An exposed β-strand edge poses a double chemical problem: its backbone needs hydrogen-bond partners, while the hydrophobic side chains around it need cover from water. The target here, the U6 snRNA-associated Sm-like protein LSm8, presents such an edge beside a long C-terminal tail. All structures and effects on binding described here are computed predictions, not measurements.

Target sequence: MSQLQSYVGKKILAVTNDGRILVGILCGLDQTTNIIMQNCQERIFSEDEGVEVVDLGLYLIRGDNIAIIGLLDEKEDAELDLENIQAAPLLALKH

Starting sequence of the 64-residue minibinder: MSEISEEAIIEALARILYATGVKEVVVINKEIIRELKEQLEKEPGSEAKRDYKRALKMILKAAQ

The binder lays its strand along target residues Ala67 to Leu71, with its first helix reaching toward the tail. Each step is compared with the working design, initially this sequence, and all substitutions are in the binder.

Ile16Trp, Lys23Ile and Asn29Ser together are predicted to be strongly deleterious, leaving no reliable bound structure. Ile16, in the first helix, rests on target Ile21 and Phe45, where an indole may be too bulky. Serine may also fall short of target Asn17, the hydrogen-bond partner of loop residue Asn29.

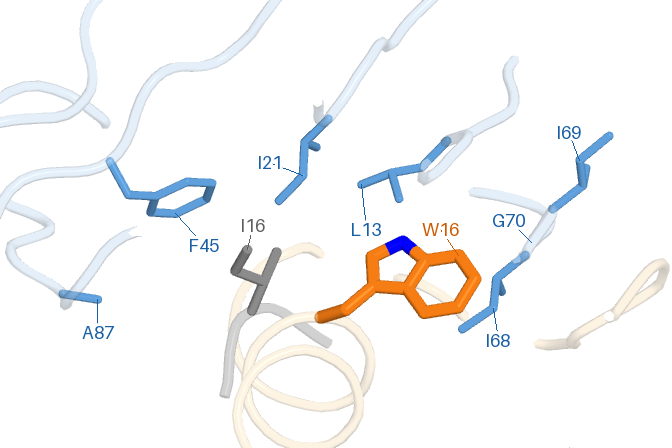
Ile16Trp near target Ile21 and Phe45, with the old side chain gray, the new one orange and target residues blue. Dashes in these pictures mark polar contacts in a single prediction; the text goes by what most predictions agree on, which may be fewer bonds.

Ala8Lys, Ala12Ile and Asn29Glu are predicted to be deleterious, and the binder's placement becomes uncertain. Both alanines face the target's tail, Ala8 against Leu93, so larger side chains could crowd it. Glutamate's extra length may also misalign the bond to target Asn17.

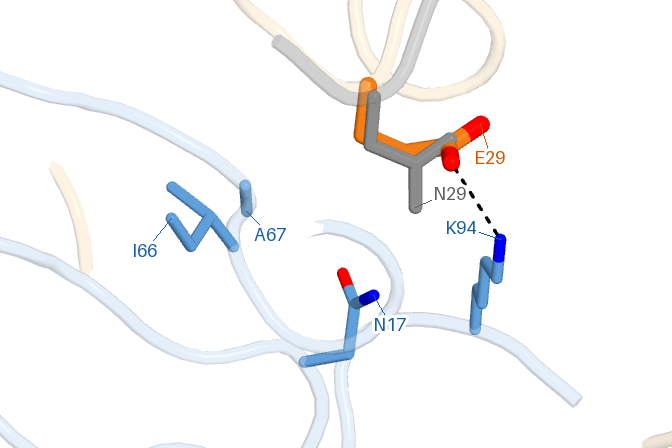
Asn29Glu beside target Asn17, Ala67 and Lys94.

A deleterious effect is predicted for Ile4Arg, Ile9Val and Val22Gln, with no dependable binding mode. The isoleucines only graze the tail, but Val22, just before the binder's strand, sits against target Gly70 and Leu72. A polar amide plausibly suits that nonpolar patch poorly.

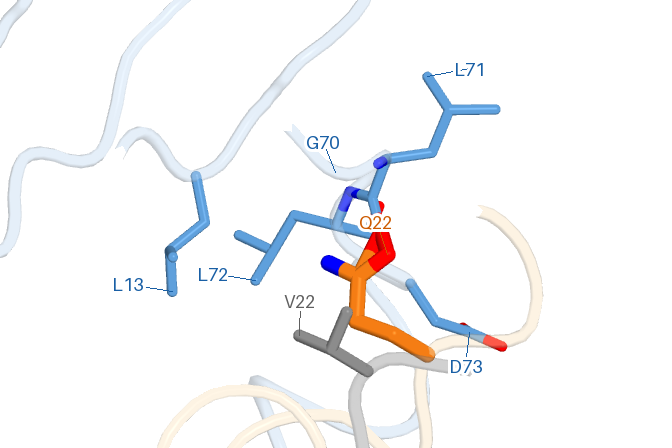
Val22Gln near target Gly70, Leu71 and Leu72.

Glu11Pro, Leu13Phe and Glu24Gln are predicted to be neutral and are not kept. The binder shifts, and its Phe13 adds target Leu90 to existing contacts with Val15 and Ile68. On the strand, Gln24 retains hydrogen bonds to target Gln3 and the Leu71 backbone but loses Tyr7. Gains and losses may cancel.

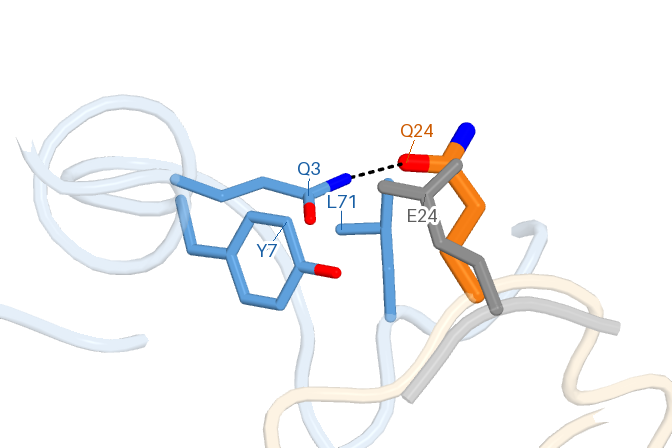
Glu24Gln with target Gln3, Tyr7 and Leu71.

With Glu7Gly, Ile16Val and Glu24Arg, the predicted effect is deleterious and the complex is poorly defined. Arginine replaces a hydrogen-bond acceptor facing target Gln3 and Tyr7 with a long cationic donor. Valine offers target Ile21 and Phe45 less surface, and glycine may loosen the first helix.

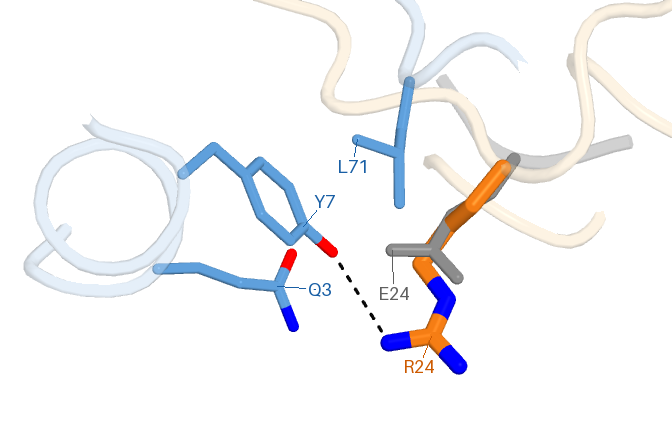
Glu24Arg near target Gln3, Tyr7 and Leu71.

Ile9Thr, Lys23Pro and Lys42Ile are predicted to be severely deleterious, and no trustworthy arrangement emerges. The original residues hardly engage the target, so contacts explain little. Proline lacks an amide hydrogen and could distort the start of the binder's strand.

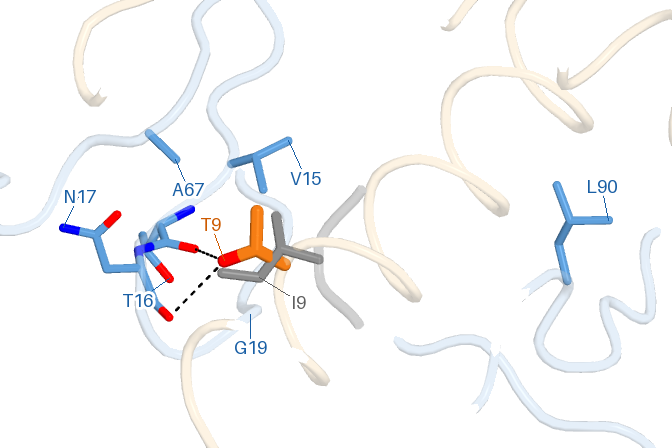
Ile9Thr near target Val15, Asn17 and Leu90.

For Ala8Tyr, Glu24Trp and Ile32Val, the prediction is strongly deleterious, without a settled binding mode. Tryptophan cannot reproduce the carboxylate's bonds to target Gln3 and Tyr7, and tyrosine may crowd target Leu93. Valine shortens a second-helix side chain that touches target Ile68.

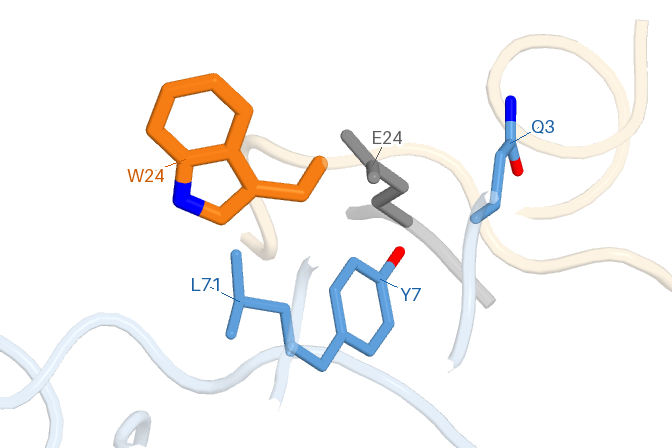
Glu24Trp beside target Gln3, Tyr7 and Leu71.

Ile16Phe, Glu24Phe and Ile28Val are predicted to be highly deleterious, and the interface is unresolved. One ring replaces an aliphatic contact with target Ile21 and Phe45, and the other removes the polar group facing target Gln3 and Tyr7. Either seems more disruptive than trimming loop residue Ile28, which lies against target Thr33 and Ile66.

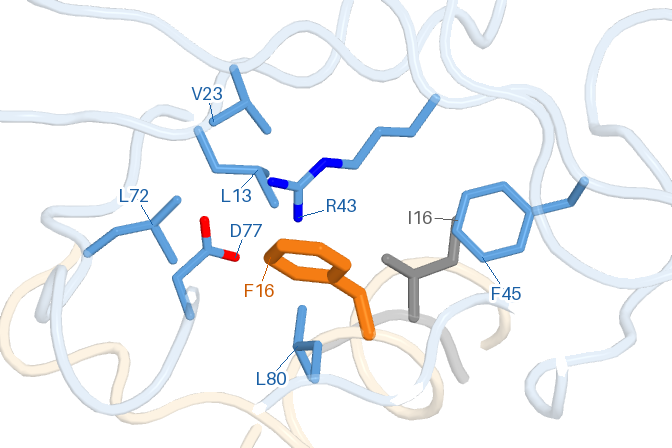
Ile16Phe near target Leu13, Phe45 and Leu80.

Ile4Ala, Ala12Ser and Arg15Glu have a neutral predicted effect, leaving the working design unchanged. Where Ala12 only brushed the tail, Ser12 hydrogen-bonds to the backbone of target Ala88 and Pro89. Glu15 also bonds to that backbone, but the arginine's contact with target Ala87 is lost, perhaps offsetting the gain.

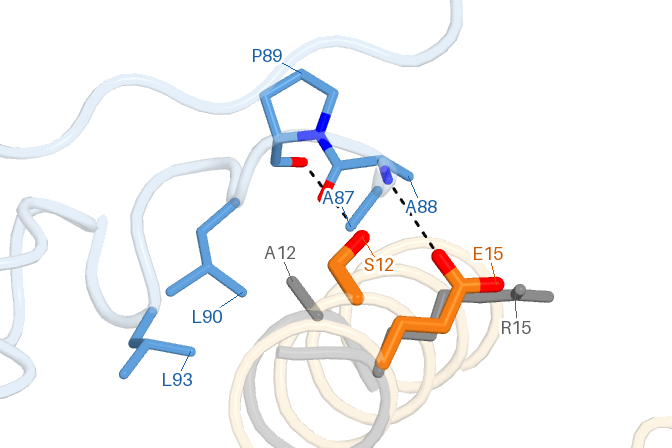
Ala12Ser and Arg15Glu along target Ala87 to Leu90.

Met1Thr, Glu24Ile and Ile28Phe are predicted to be deleterious, with the binder's position left in doubt. Isoleucine cannot hydrogen-bond to target Gln3 or Tyr7 through its side chain. Phenylalanine may overfill the space by target Thr33 and Ile66, straining the backbone bond to target Ala67.

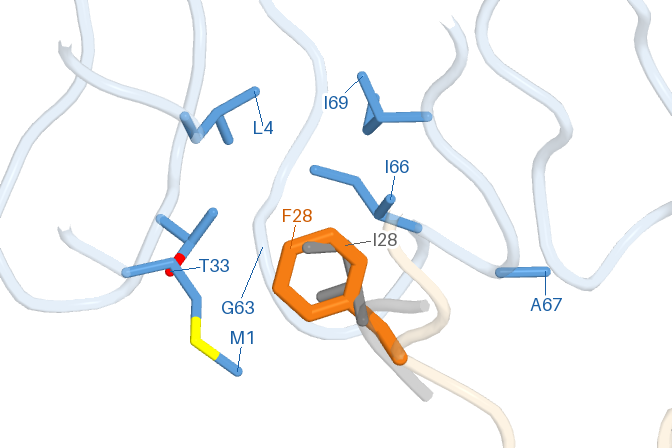
Ile28Phe near target Thr33, Ile66 and Ala67.

Ser5Glu, Ala12Ser and Asn29Asp are predicted to be strongly beneficial, and all three enter the working design. Ser12 hydrogen-bonds to the backbone of target Ala88 and Leu90, while Glu5 only skims the tail. Asp29 preserves the bonds to target Asn17 and Ala67 and adds negative charge near target Lys94. Binder Ile9 and Ile32 now meet target Leu91 and Leu93, respectively, suggesting a better-held tail. Ser12 also appeared in a neutral step, so no single substitution can be credited.

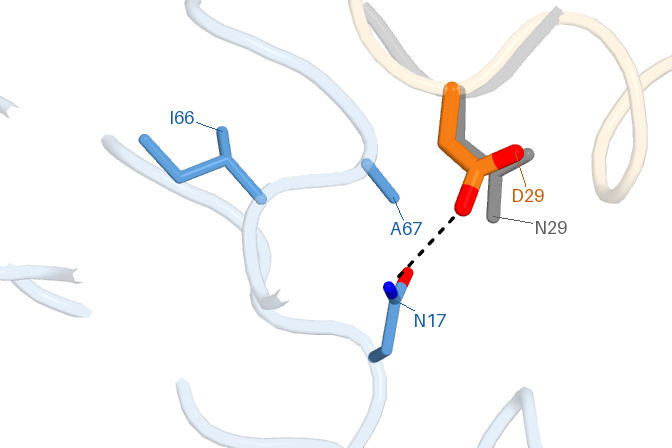
Asn29Asp with target Asn17, Ile66 and Ala67.

Ile32Val, Ala55Ile and Lys57Arg, predicted to be beneficial, are carried forward together. Val32 keeps target Leu93 and Lys94 but no longer touches Asn17, possibly easing crowding by the Asp29 hydrogen bond. Its earlier deleterious step may therefore reflect the accompanying aromatics. Ile55 and Arg57, in the third helix, make no persistent target contact, so any contribution is presumably indirect.

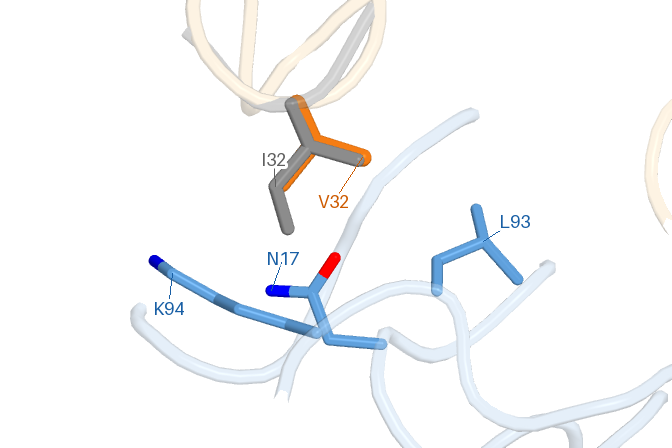
Ile32Val beside target Asn17, Leu93 and Lys94.

Glu5Ile, Val26Ile and Val27Ser are predicted to be strongly deleterious. On the strand, Ile26 reaches further, to target Leu4, Gly70 and Leu71, and Ser27 gains a backbone bond to target Ile69. However, Ser12 loses target Leu90 and Glu24 loses its bond to target Gln3. The added bulk may displace these partners, and serine favors strands less than valine does.

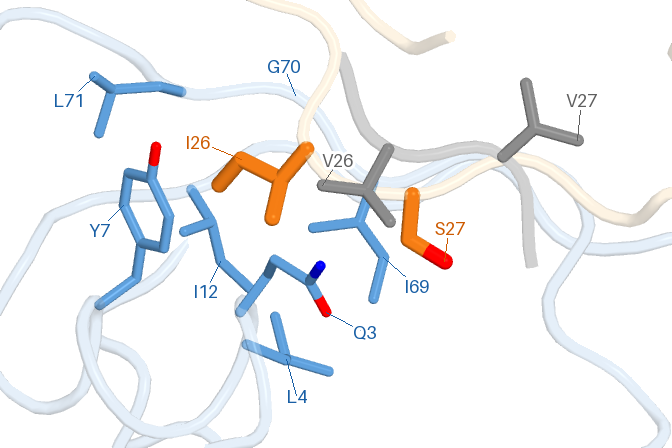
Val26Ile and Val27Ser near target Leu4, Tyr7 and Ile69.

The predicted effect of Thr20Leu, Val25Ile and Ile28Val is neutral, and none is retained. Leu20, late in the first helix, adds target Phe45, whereas Ile25 sits more loosely on target Ile68. Val28 gives up target Ile69 but keeps Thr33, Ile66 and the Ala67 backbone bond. These conservative hydrophobic exchanges appear to balance.

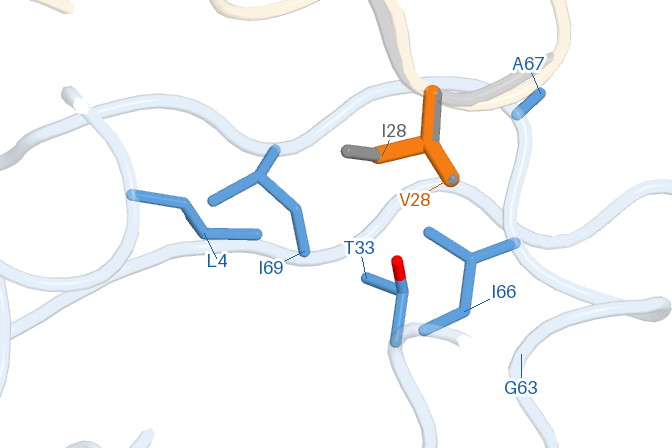
Ile28Val near target Thr33, Ile66 and Ile69.

Glu5Gln, Arg15Met and Leu17Asn carry a strongly deleterious prediction, with no credible docked structure. Methionine cannot replace the Arg15 hydrogen bond to the backbone of target Gln86. Leu17 only brushes target Leu13 and Val15, but asparagine is a poor helix former and could unsettle the binder itself.

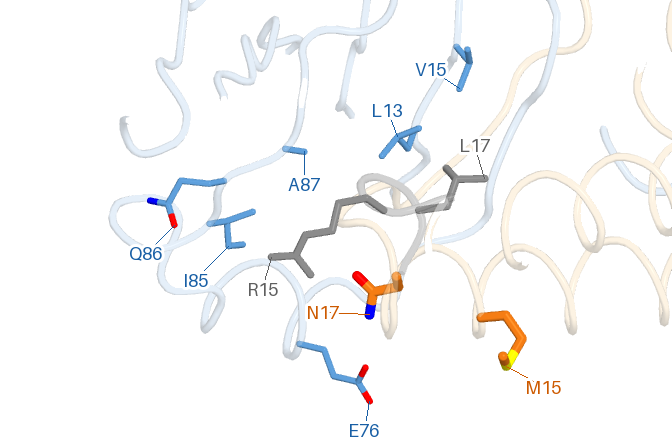
Leu17Asn and Arg15Met laid onto the earlier design's pose, near target Leu13, Val15, Gln86 and Ala87.

Met1Leu, Val25Ile and Gly45Lys are predicted to be neutral and are set aside. Leu1 only skims the tail, Lys45 makes no lasting contact, and Ile25 again loosens against target Ile68. Glu24 loses its bond to target Gln3, so that bond alone appears dispensable.

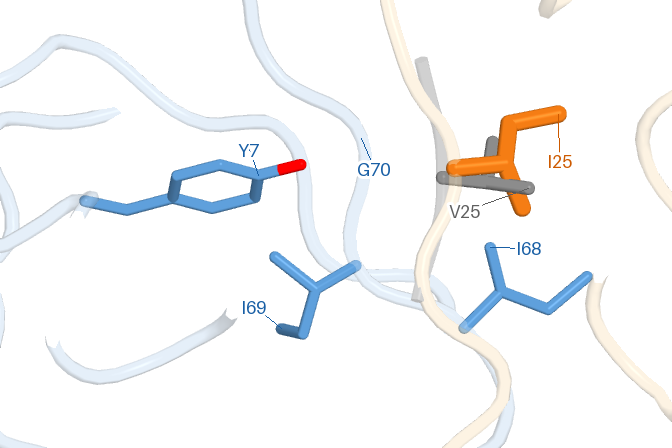
Val25Ile near target Tyr7, Ile68 and Ile69.

Ile16Val, Leu17Tyr and Glu24Leu are predicted to be markedly deleterious, and the binder finds no well-defined position. Leucine offers target Gln3 and Tyr7 no polar partner. In the first helix, valine may underfill the site at target Ile21 and Phe45, while tyrosine adds bulk near target Leu13.

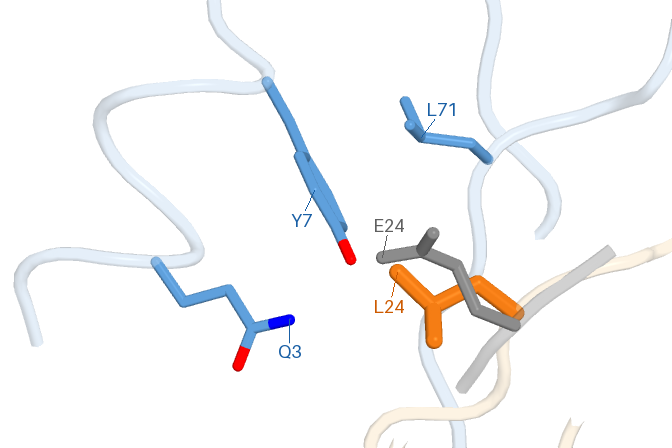
Glu24Leu beside target Gln3, Tyr7 and Leu71.

A large deleterious effect is predicted for Ile9Val, Glu24Met and Ile28Arg, with the bound geometry uncertain. Methionine has roughly glutamate's reach but lacks its oxygens. Arginine brings charge to the largely nonpolar site at target Thr33, Ile66 and Ile69, and valine may weaken contact with target Leu91 and Leu93.

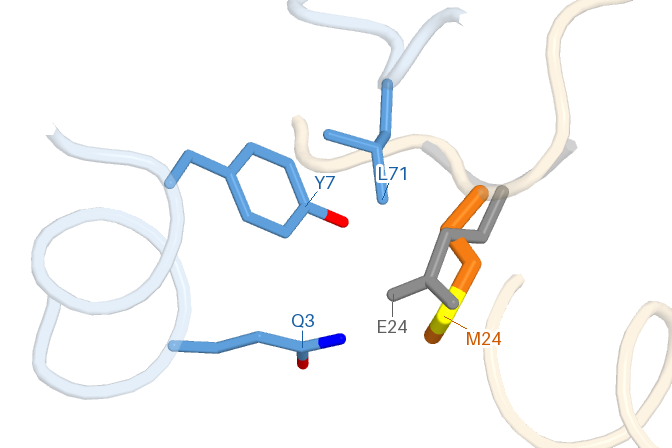
Glu24Met near target Gln3, Tyr7 and Leu71.

Met1Leu, Thr20Leu and Ile28Val are predicted to be neutral and are not adopted. Leu1 remains peripheral, Leu20 again gains target Phe45, and Val28 again loses target Ile69. Positions 20 and 28 seem to tolerate these modest changes in size.

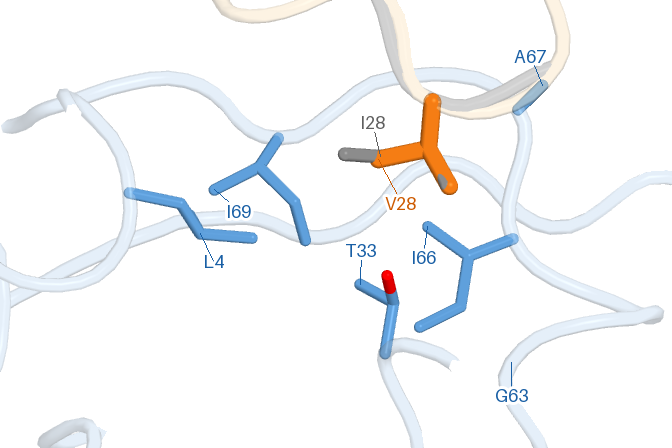
Ile28Val with target Thr33, Ala67 and Ile69.

The best design carries Ser5Glu, Ala12Ser, Asn29Asp, Ile32Val, Ala55Ile and Lys57Arg. Its interface is modelled with confidence, and it is predicted to bind far better than the starting design.

Final sequence: MSEIEEEAIIESLARILYATGVKEVVVIDKEVIRELKEQLEKEPGSEAKRDYKRILRMILKAAQ

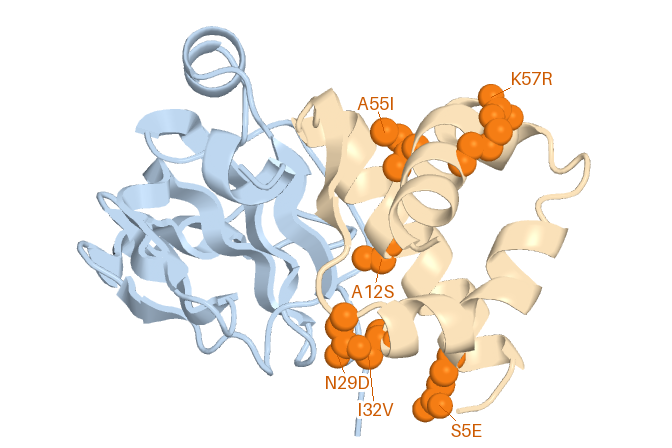
The final complex, with the target pale blue, the binder pale orange and side chains that differ from the start as orange spheres.

The predictions favor a binder whose residues 23 to 29 pair with the target backbone at Leu71, Ile69 and Ala67, with valines at 25 to 27 and isoleucine or valine at 28. Position 24 suits glutamate, or possibly glutamine, facing target Gln3 and Tyr7. Salt bridges flank the strand, from binder Lys23 to target Glu76 and from binder Asp29 to target Lys94. Binder Ile16 covers target Ile21 and Phase-matched aliphatic residues Ile9 and Val32 hold the tail's leucines, with Ile16 also reaching target Phe45. Binder Ser12 and Arg15 supply hydrogen bonds to the tail's backbone.

Because every step combines substitutions, what to avoid is inferred. The predictions disfavor hydrophobic or cationic residues at 24, aromatics or valine at 16, large or charged residues at 28, bulk at 8 and 12, smaller residues at 9, and proline in the strand. Extra hydrophobic contact is not enough in itself, and the favored design combines closely fitted aliphatic side chains with short polar ones that meet specific partners.